Mutations in an antibody Fv modelled against TusB

The target is the sulfurtransferase complex subunit TusB from Methylococcales.

Target sequence: MGVLHLVSRSPGESLALAQCLERAGASDAVLLLEGGVYAAIKDSVLAPKLAGSMQCVTIHALAPDLRARGIAAEEVIAGVVLIEYEGFVELSILHNPIISWS

Starting Fv, with each chain numbered sequentially: VH: EVKLDETGGGLVQPGRPMKLSCVASGFGFRSRYMNWVRQSPEKGLEWVAQIETDFYDYETYYSDSVKGRFTISRDDSKSSVYLQMNNLRAEDMGIYYCTSHPYPFDYWGQGTLVTVSA VL: DVVMTQTPLSLPVSLGDQASISCRSSQSLVDENGINQLHWYLQKPGQSPKLLIYKASIRFSGVPDRFSGSGSGTDFTLKISRVEAEDLGVYFCSQTVNNTITFGGGTKLEIK

In silico complex, binder last:
Amino acid sequence: MGVLHLVSRSPGESLALAQCLERAGASDAVLLLEGGVYAAIKDSVLAPKLAGSMQCVTIHALAPDLRARGIAAEEVIAGVVLIEYEGFVELSILHNPIISWS
Amino acid sequence: EVKLDETGGGLVQPGRPMKLSCVASGFGFRSRYMNWVRQSPEKGLEWVAQIETDFYDYETYYSDSVKGRFTISRDDSKSSVYLQMNNLRAEDMGIYYCTSHPYPFDYWGQGTLVTVSA
Amino acid sequence: DVVMTQTPLSLPVSLGDQASISCRSSQSLVDENGINQLHWYLQKPGQSPKLLIYKASIRFSGVPDRFSGSGSGTDFTLKISRVEAEDLGVYFCSQTVNNTITFGGGTKLEIK
């Protein structure tokens, strides 16, 4: 329905996710990928803001990137939707435009 | 086009087993938690079982009404979900739907009818 | 178990009317993130249920904007601003906040 927001940098490296969450609207989707998947961890500096945003947007994280970084399922914030590459393709078909934040 | 195609329903005697299958296409199946939900005139819609993705080690959850009798499983290589139903009872009768998450029950099949009759 | 109670059981309307359907839960549906895990479905005759609204207020893809959801905690409402013939059927609410997922008993939207 809405915009697909791609966030590839961790909160410790960039303001990308914080800026994204300020602008994401209802029915938008956020996908955390590459280093951005660190924002999905329960101890992340943005964990409270991420959790609060879930009322309006669905937060996704790319499972291959979590695996590559050794992040276990129990470390991930409840409510973050973990997707594989085919789920990423699905999101990119269902949303327009697609905006990258870095 | 999203499609969930349930098969395996039919007439079964009480106490006997039955296995349902669901084949999915047109969406990111491996990224989806999958469920069975049943519907009867007496009880309406009833969640039956859920199976999680590979990332969550395919963990399974069951409603109290079916625990110990039913087993949900999936085969990601075939984009398929299964429901093994043992020791079927009259109260298990209904239309069984295969459904997906993470948008709660966002895709539903057309259902397969399970009739339990002596 | 979380009990989901819908009212009314039947809602006769004229086309173009506003319709309002209530869903109440025996326990709070607010999850650990502060999100209301309450969802609405429409089942048209001879069809499977279709998702309309999730997390109390978010319309699913392709759902017309005449549908809106509101509420929090234990008390939720689905509104249809201008009922059309394609909106007729049975509306269900459900919760996904606890280990056991439960559905309401349904509200039939029908023509007067």

All structures and outcomes described here are model predictions, not experimental results.

Variant 1. Heavy-chain Phe105→Arg appears to improve predicted binding to the target. The CDR-H3 phenylalanine makes no steady contact, whereas arginine packs against Leu94 on a target helix, plausibly through its long, flexible aliphatic stem. Heavy-chain Pro104 also gains contact with target Leu91, heavy-chain Ser31 with the backbone of target Gly87, and light-chain Lys55 with target Gln55, while heavy-chain Pro102 leaves target Val81. This variant becomes the baseline.

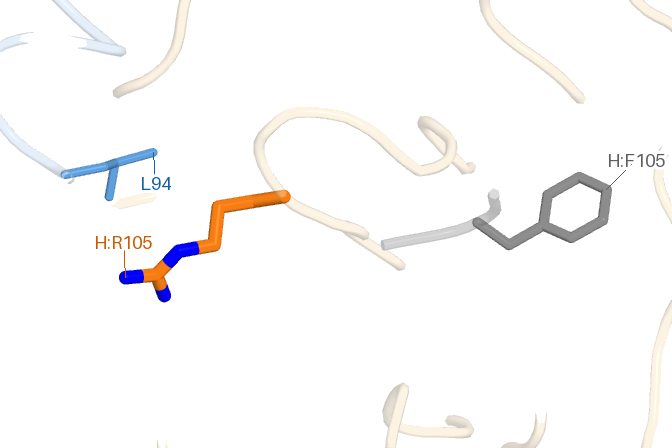
Heavy-chain Phe105→Arg near target Leu94, with the old binder laid onto the new pose; in all close-ups the old side chain is gray, the new one orange and target residues blue. Throughout, dashed lines are the polar contacts of just the one model drawn; the text goes by what most predictions agree on, which may be fewer bonds.

Variant 2. If light-chain Tyr54→Phe were made, predicted binding would probably be about the same. This framework tyrosine only grazes target Ser27, and phenylalanine has no steady contact, so the hydroxyl seems to contribute little. The baseline keeps tyrosine.

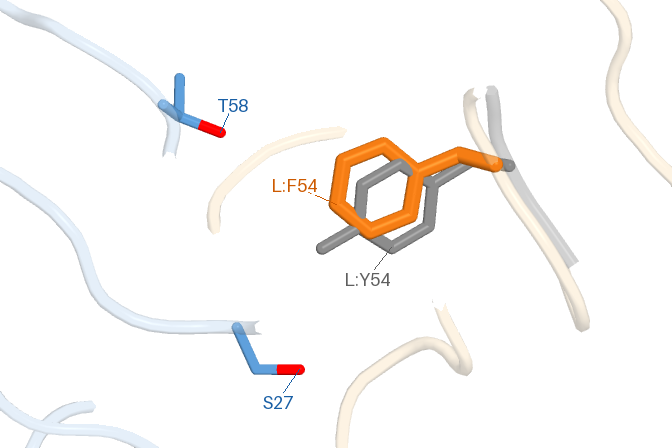
Light-chain Tyr54→Phe with target Ser27 and Thr58.

Variant 3. The binder with heavy-chain Arg105→Lys is expected to bind about as avidly as the baseline. Lysine packs against target Leu94 as arginine does. Both carry a positive charge on a long stem, which suggests that the guanidinium group itself is dispensable here. Arginine is retained.

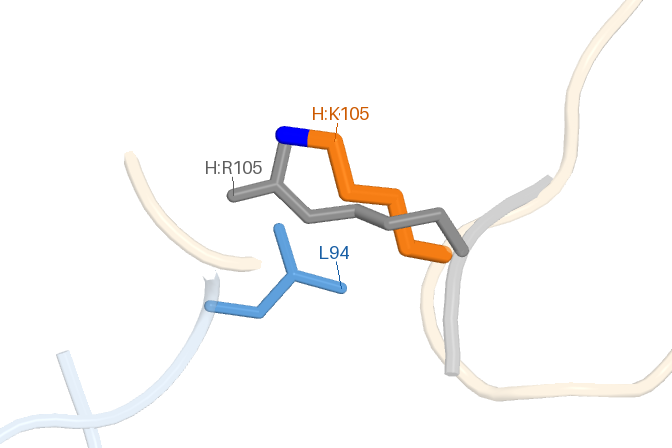
Heavy-chain Arg105→Lys with target Leu94.

Variant 4. The heavy-chain set Gly28→Ala/Pro104→His/Arg105→Phe is predicted to underperform the baseline by a wide margin. The pose shifts, and CDR-H3 gives up its packing on target Leu91 and Leu94: His104 instead hydrogen-bonds to the backbone of target Cys56, and Phe105 only brushes target Thr58. In CDR-H1, Ala28 loses the backbone hydrogen bond that glycine makes to target Glu90. Heavy-chain Phe29 and Arg30 now bond to that glutamate, but Arg30 loses its bond to target Glu86, and heavy-chain Ser31 leaves target Ile83 and Glu84. Reversing the first mutation probably accounts for part of the loss, although the three effects cannot be separated. The set is discarded.

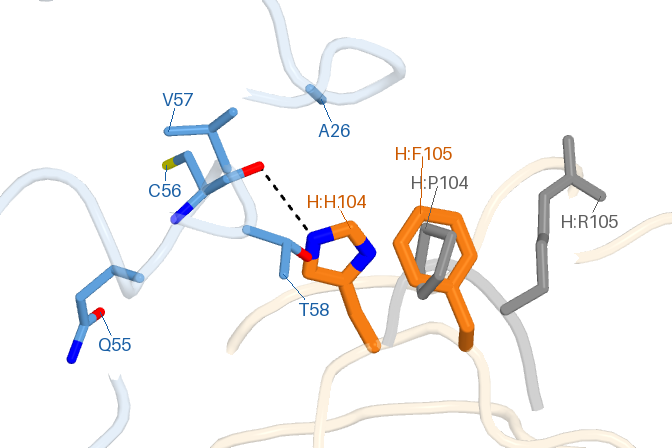
Heavy-chain Pro104→His/Arg105→Phe near target Gln55, Cys56 and Thr58, with the old binder laid onto the new pose.

Variant 5. Heavy-chain Phe27→Gly/Phe55→Trp with light-chain Ile35→Arg appears to impair predicted binding severely. The variant cannot be placed reliably on the target, so only the old contacts are informative. Heavy-chain Phe55, in CDR-H2, lies against target Ala63, Leu66, Arg67, Ala72, Ala73 and Leu82, a largely nonpolar patch where tryptophan may be too bulky. Light-chain Ile35, in CDR-L1, packs on target Met54 and Gln55, a contact that a charged residue could disturb. Heavy-chain Phe27 scarcely reaches the target, but glycine might loosen its loop. None is carried forward.

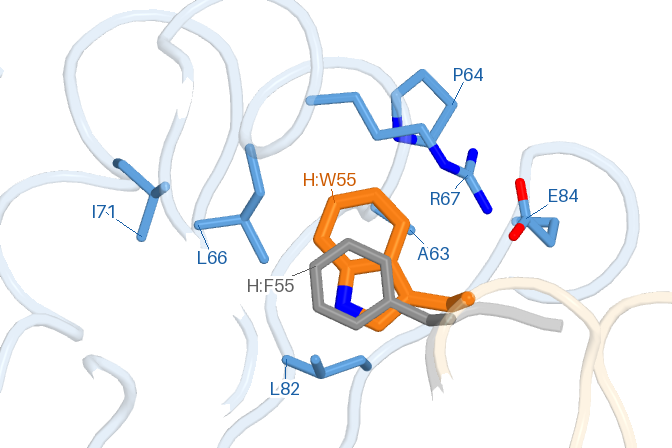
Heavy-chain Phe55→Trp near target Ala63, Leu66, Arg67 and Leu82, with the variant laid onto the baseline pose.

Variant 6. If heavy-chain Phe55→Asn and light-chain Asn33→Val/Ile58→Tyr were made, predicted binding would probably be badly compromised. No dependable pose emerges. A small amide at heavy-chain 55 would cover little of the nonpolar patch. Light-chain Asn33 packs on target Ala51 and Met54 and hydrogen-bonds to the backbone of target Ala78, a bond that a valine side chain cannot form. Light-chain Ile58 has only glancing contact with target Gln55 and Cys56. Any of the three mutations could contribute, and the baseline stands.

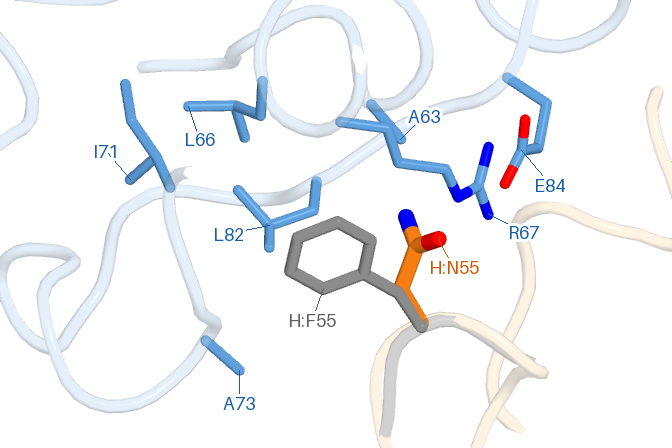
Heavy-chain Phe55→Asn near target Leu66, Arg67, Ala73 and Leu82, with the variant laid onto the baseline pose.

Variant 7. The binder with heavy-chain Phe55→Glu/Arg105→Met/Tyr107→His is expected to bind far less avidly than the baseline. Its position on the target is uncertain. Glutamate would bring a charge into the nonpolar patch, methionine removes the charge from the residue lying on target Leu94, and histidine may be too short to keep the hydrogen bond from Tyr107 to target Glu90. These possibilities are not tested separately, and the set is dropped.

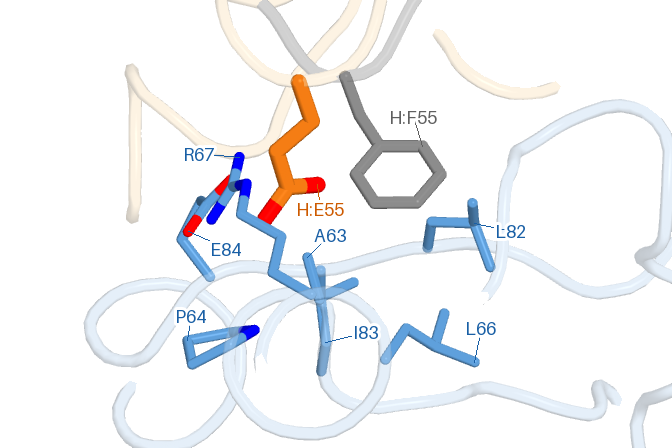
Heavy-chain Phe55→Glu near target Leu66, Arg67, Leu82 and Glu84, with the variant laid onto the baseline pose.

Variant 8. Heavy-chain Ser31→Tyr with light-chain Ile35→Met/Asn36→Tyr is predicted to fall well short of the baseline. No convincing complex is obtained. Heavy-chain Ser31 packs on target Ile83 and hydrogen-bonds to the backbone of target Glu84 and Gly87, an approach so close that a tyrosine ring may not fit. The light-chain mutations alter the packing residue at target Met54 and enlarge its neighbour, which only skims target Gln55. The cause remains unassigned, and the baseline is unchanged.

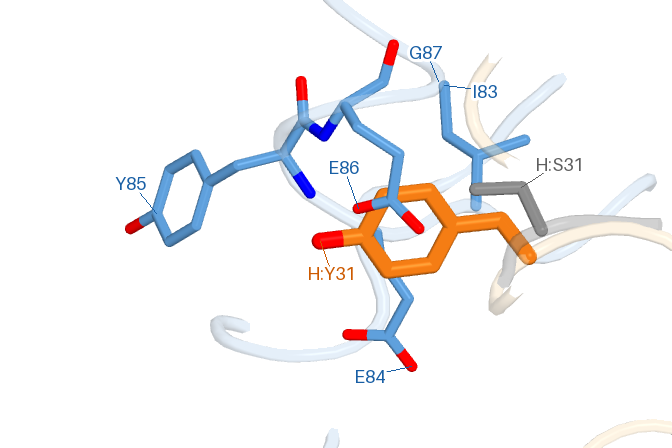
Heavy-chain Ser31→Tyr near target Ile83, Glu84 and Gly87, with the variant laid onto the baseline pose.

Variant 9. Heavy-chain Gly28→Lys/Tyr103→His with light-chain Ile35→Ser appears to weaken predicted binding greatly. The pose is again unresolved. Lysine adds bulk where the heavy-chain backbone bonds to target Glu90, histidine replaces the ring resting on target Thr58, and serine offers little nonpolar surface to target Met54. All three replacements of light-chain Ile35 so far accompany large predicted losses, but none occurs alone. The set is not kept.

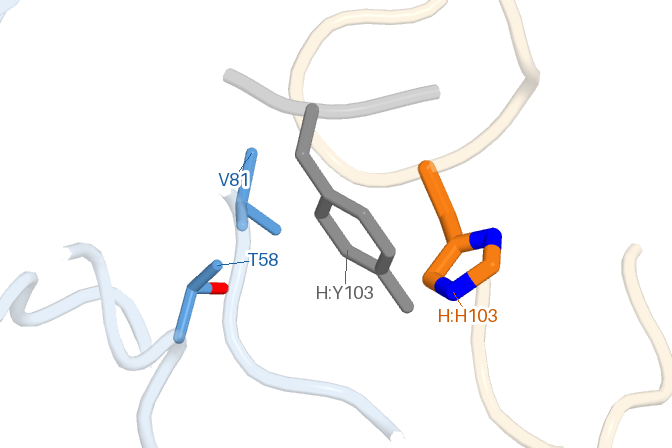
Heavy-chain Tyr103→His near target Thr58 and Val81, with the variant laid onto the baseline pose.

Variant 10. If heavy-chain Arg30→Lys/Ser31→Gly/Tyr103→Arg were made, predicted binding would probably be much poorer. Lys30 packs on target Glu84, giving up the packing and backbone hydrogen bond that arginine has with target Glu86. Gly31 loses the packing and both hydrogen bonds of serine. Arg103 moves from target Thr58 to Val81 and the backbone of Gly79. Heavy-chain Phe55 also loses target Ala63, and heavy-chain Pro104 loses target Leu91. The new contacts apparently do not offset a looser CDR-H1, and the baseline stays.

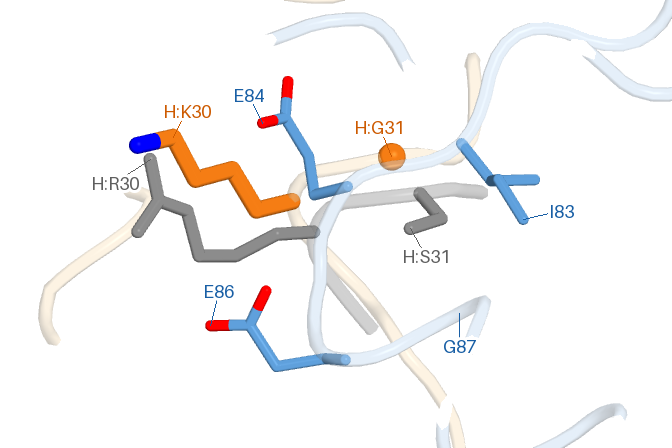
Heavy-chain Arg30→Lys/Ser31→Gly with target Ile83, Glu84, Glu86 and Gly87.

Variant 11. The binder with heavy-chain Pro102→Leu is expected to bind more avidly than the baseline. The CDR-H3 proline has no steady contact, while leucine reaches Val81 on a target strand, a good match between two branched nonpolar side chains. Heavy-chain Arg105 gains a hydrogen bond to target His60 and a salt bridge to target Glu90, which heavy-chain Arg32 relinquishes. Heavy-chain Ser31 adds a backbone hydrogen bond to target Glu86, while heavy-chain Tyr103 and Pro104 lose their packing on target Thr58 and Leu91, respectively. The benefit may thus reflect both direct packing and a resettled loop. This variant becomes the baseline.

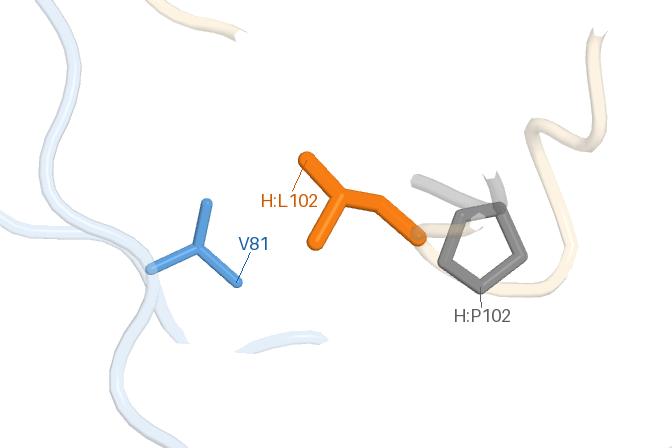
Heavy-chain Pro102→Leu with target Val81.

Variant 12. Heavy-chain Gly28→Ala with light-chain Val30→Leu/Ile58→Asn is predicted to outperform the baseline. Heavy-chain Ala28 keeps the backbone hydrogen bond to target Glu90 and adds packing on target Glu86 and Glu90, so alanine is not sufficient in itself to explain variant 4. In CDR-L2, Asn58 replaces simple packing on target Gln55 with hydrogen bonds to its side chain and backbone, as suits an amide facing a polar loop. Light-chain 30 has no steady contact before or after. Meanwhile, heavy-chain Arg105 loses target His60 and Leu94, heavy-chain Tyr107 loses target Glu90, and heavy-chain Asp54 comes near the like-charged target Glu84. Ala28 and Asn58 are the likelier contributors, though neither is isolated. All three mutations enter the baseline.

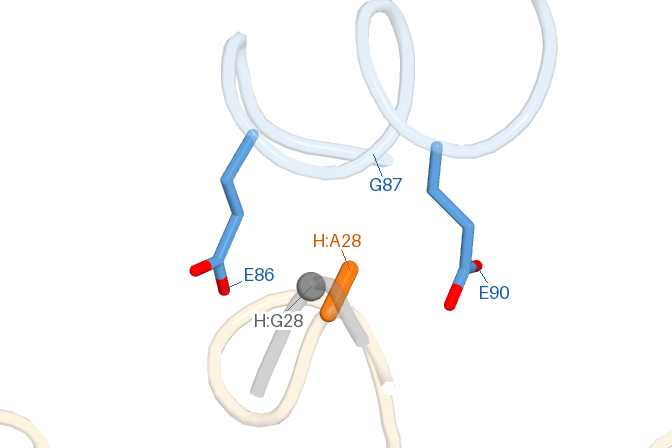
Heavy-chain Gly28→Ala with target Glu86, Gly87 and Glu90.

Variant 13. Heavy-chain Ser31→Asp/Glu52→Lys/Tyr103→Pro appears to have little effect on predicted binding. Asp31, still small and polar, keeps the packing on target Ile83 and the bond to the Glu84 backbone, and exchanges a bond to Glu86 for one to Gly87. Position 52 has no steady contact with either residue, and position 103 only grazes target Thr58. Heavy-chain Arg30 moves from target Glu86 to Glu84, and heavy-chain Asp54 loses its salt bridge to target Arg67. The contacts do not show why these losses are tolerated. The baseline is retained.

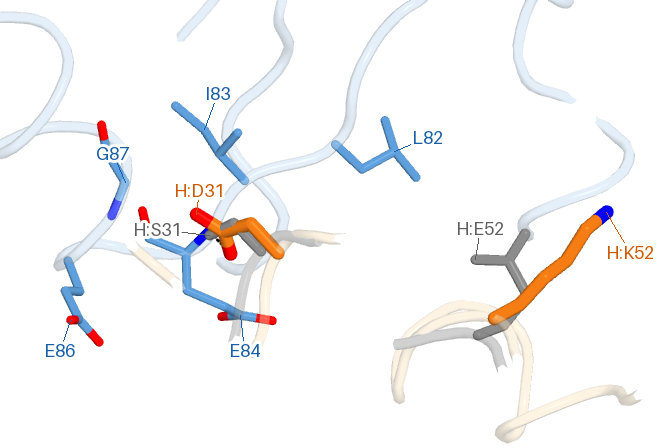
Heavy-chain Ser31→Asp/Glu52→Lys with target Ile83, Glu84, Glu86 and Gly87.

Variant 14. If heavy-chain Ala28→Arg and light-chain Lys55→Thr/Ser57→Leu were made, predicted binding would probably drop sharply. No trustworthy pose is found. Like lysine in variant 9, arginine may be too large for heavy-chain 28, despite the nearby target glutamates. Light-chain Lys55 hydrogen-bonds to the backbone of target Met54 and packs on target Gln55, contacts that the shorter threonine may not reach. Light-chain Ser57 is peripheral. The individual effects are unknown, and the set is discarded.

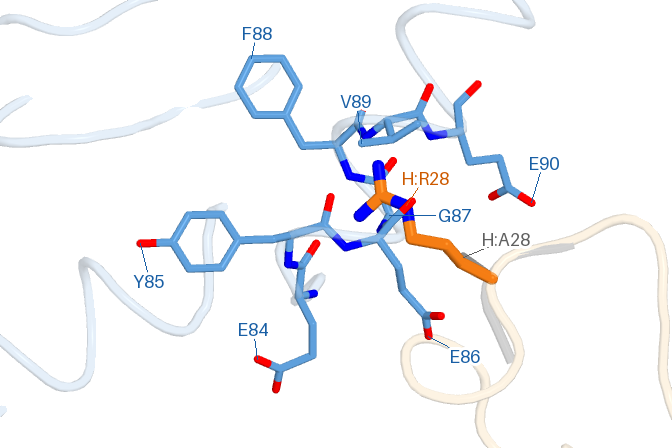
Heavy-chain Ala28→Arg near target Glu86, Gly87 and Glu90, with the variant laid onto the baseline pose.

Variant 15. The binder with heavy-chain Phe55→Asp is expected to bind much less avidly than the baseline. Aspartate forms a salt bridge with target Arg67, but forfeits the packing on target Ala63, Leu66, Arg67, Ala73 and Leu82 and sits near the like-charged target Glu84. Heavy-chain Asp54 loses its own bridge to Arg67, and heavy-chain Arg30 leaves target Glu86. Both of those losses also occur in variant 13 with no net predicted cost, which points to the missing ring and the added charge as the main causes. This mutation alone produces a large predicted loss, consistent with variants 5 to 7, and it is not kept.

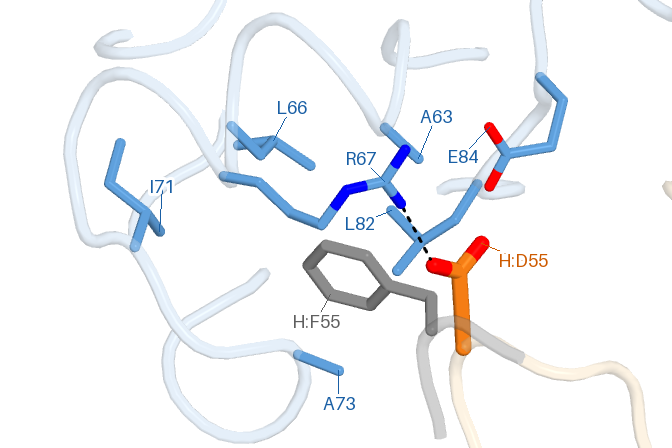
Heavy-chain Phe55→Asp with target Ala63, Leu66, Arg67, Ala73, Leu82 and Glu84.

The best design overall is variant 12, carrying heavy-chain Gly28→Ala/Pro102→Leu/Phe105→Arg and light-chain Val30→Leu/Ile58→Asn. It has a confidently modelled interface and is predicted to bind far better than the starting Fv.

Final sequence: VH: EVKLDETGGGLVQPGRPMKLSCVASGFAFRSRYMNWVRQSPEKGLEWVAQIETDFYDYETYYSDSVKGRFTISRDDSKSSVYLQMNNLRAEDMGIYYCTSHLYPRDYWGQGTLVTVSA VL: DVVMTQTPLSLPVSLGDQASISCRSSQSLLDENGINQLHWYLQKPGQSPKLLIYKASNRFSGVPDRFSGSGSGTDFTLKISRVEAEDLGVYFCSQTVNNTITFGGGTKLEIK

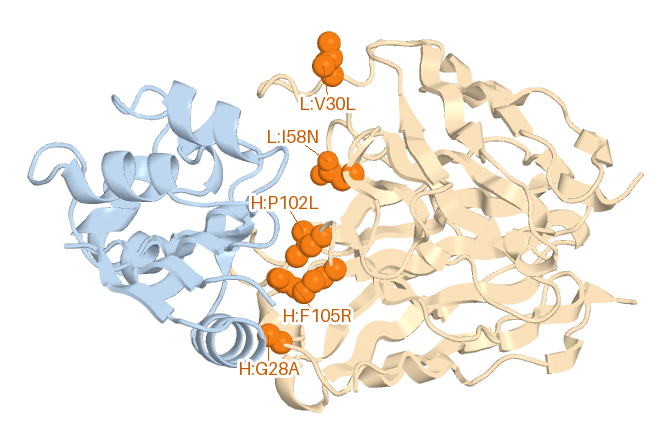
The final complex, with the target pale blue, the binder pale orange and side chains that differ from the start shown as orange spheres.

The predictions favor nonpolar packing on the target's hydrophobic residues, flanked by close hydrogen bonding. The clearest preference is for phenylalanine at heavy-chain 55, covering the patch around target Leu66, Ala73 and Leu82 with heavy-chain Tyr56 alongside. Single mutations also support leucine at heavy-chain 102, against target Val81, and arginine or lysine at heavy-chain 105, although the Leu94 contact does not persist in the final design.

Evidence from combined mutations is less direct. Along target Ile83 to Glu90, it favors a small residue at heavy-chain 28 and a small polar one at 31, leaving the CDR-H1 backbone close enough to hydrogen-bond. Around target Met54, Gln55 and Ala78, it favors keeping light-chain Asn33, Ile35 and Lys55, with an amide at light-chain 58. The predictions argue against trading the heavy-chain Phe55 ring for a salt bridge and, more tentatively, against bulky residues at heavy-chain 28 or 31 and removal of the side chain at 31.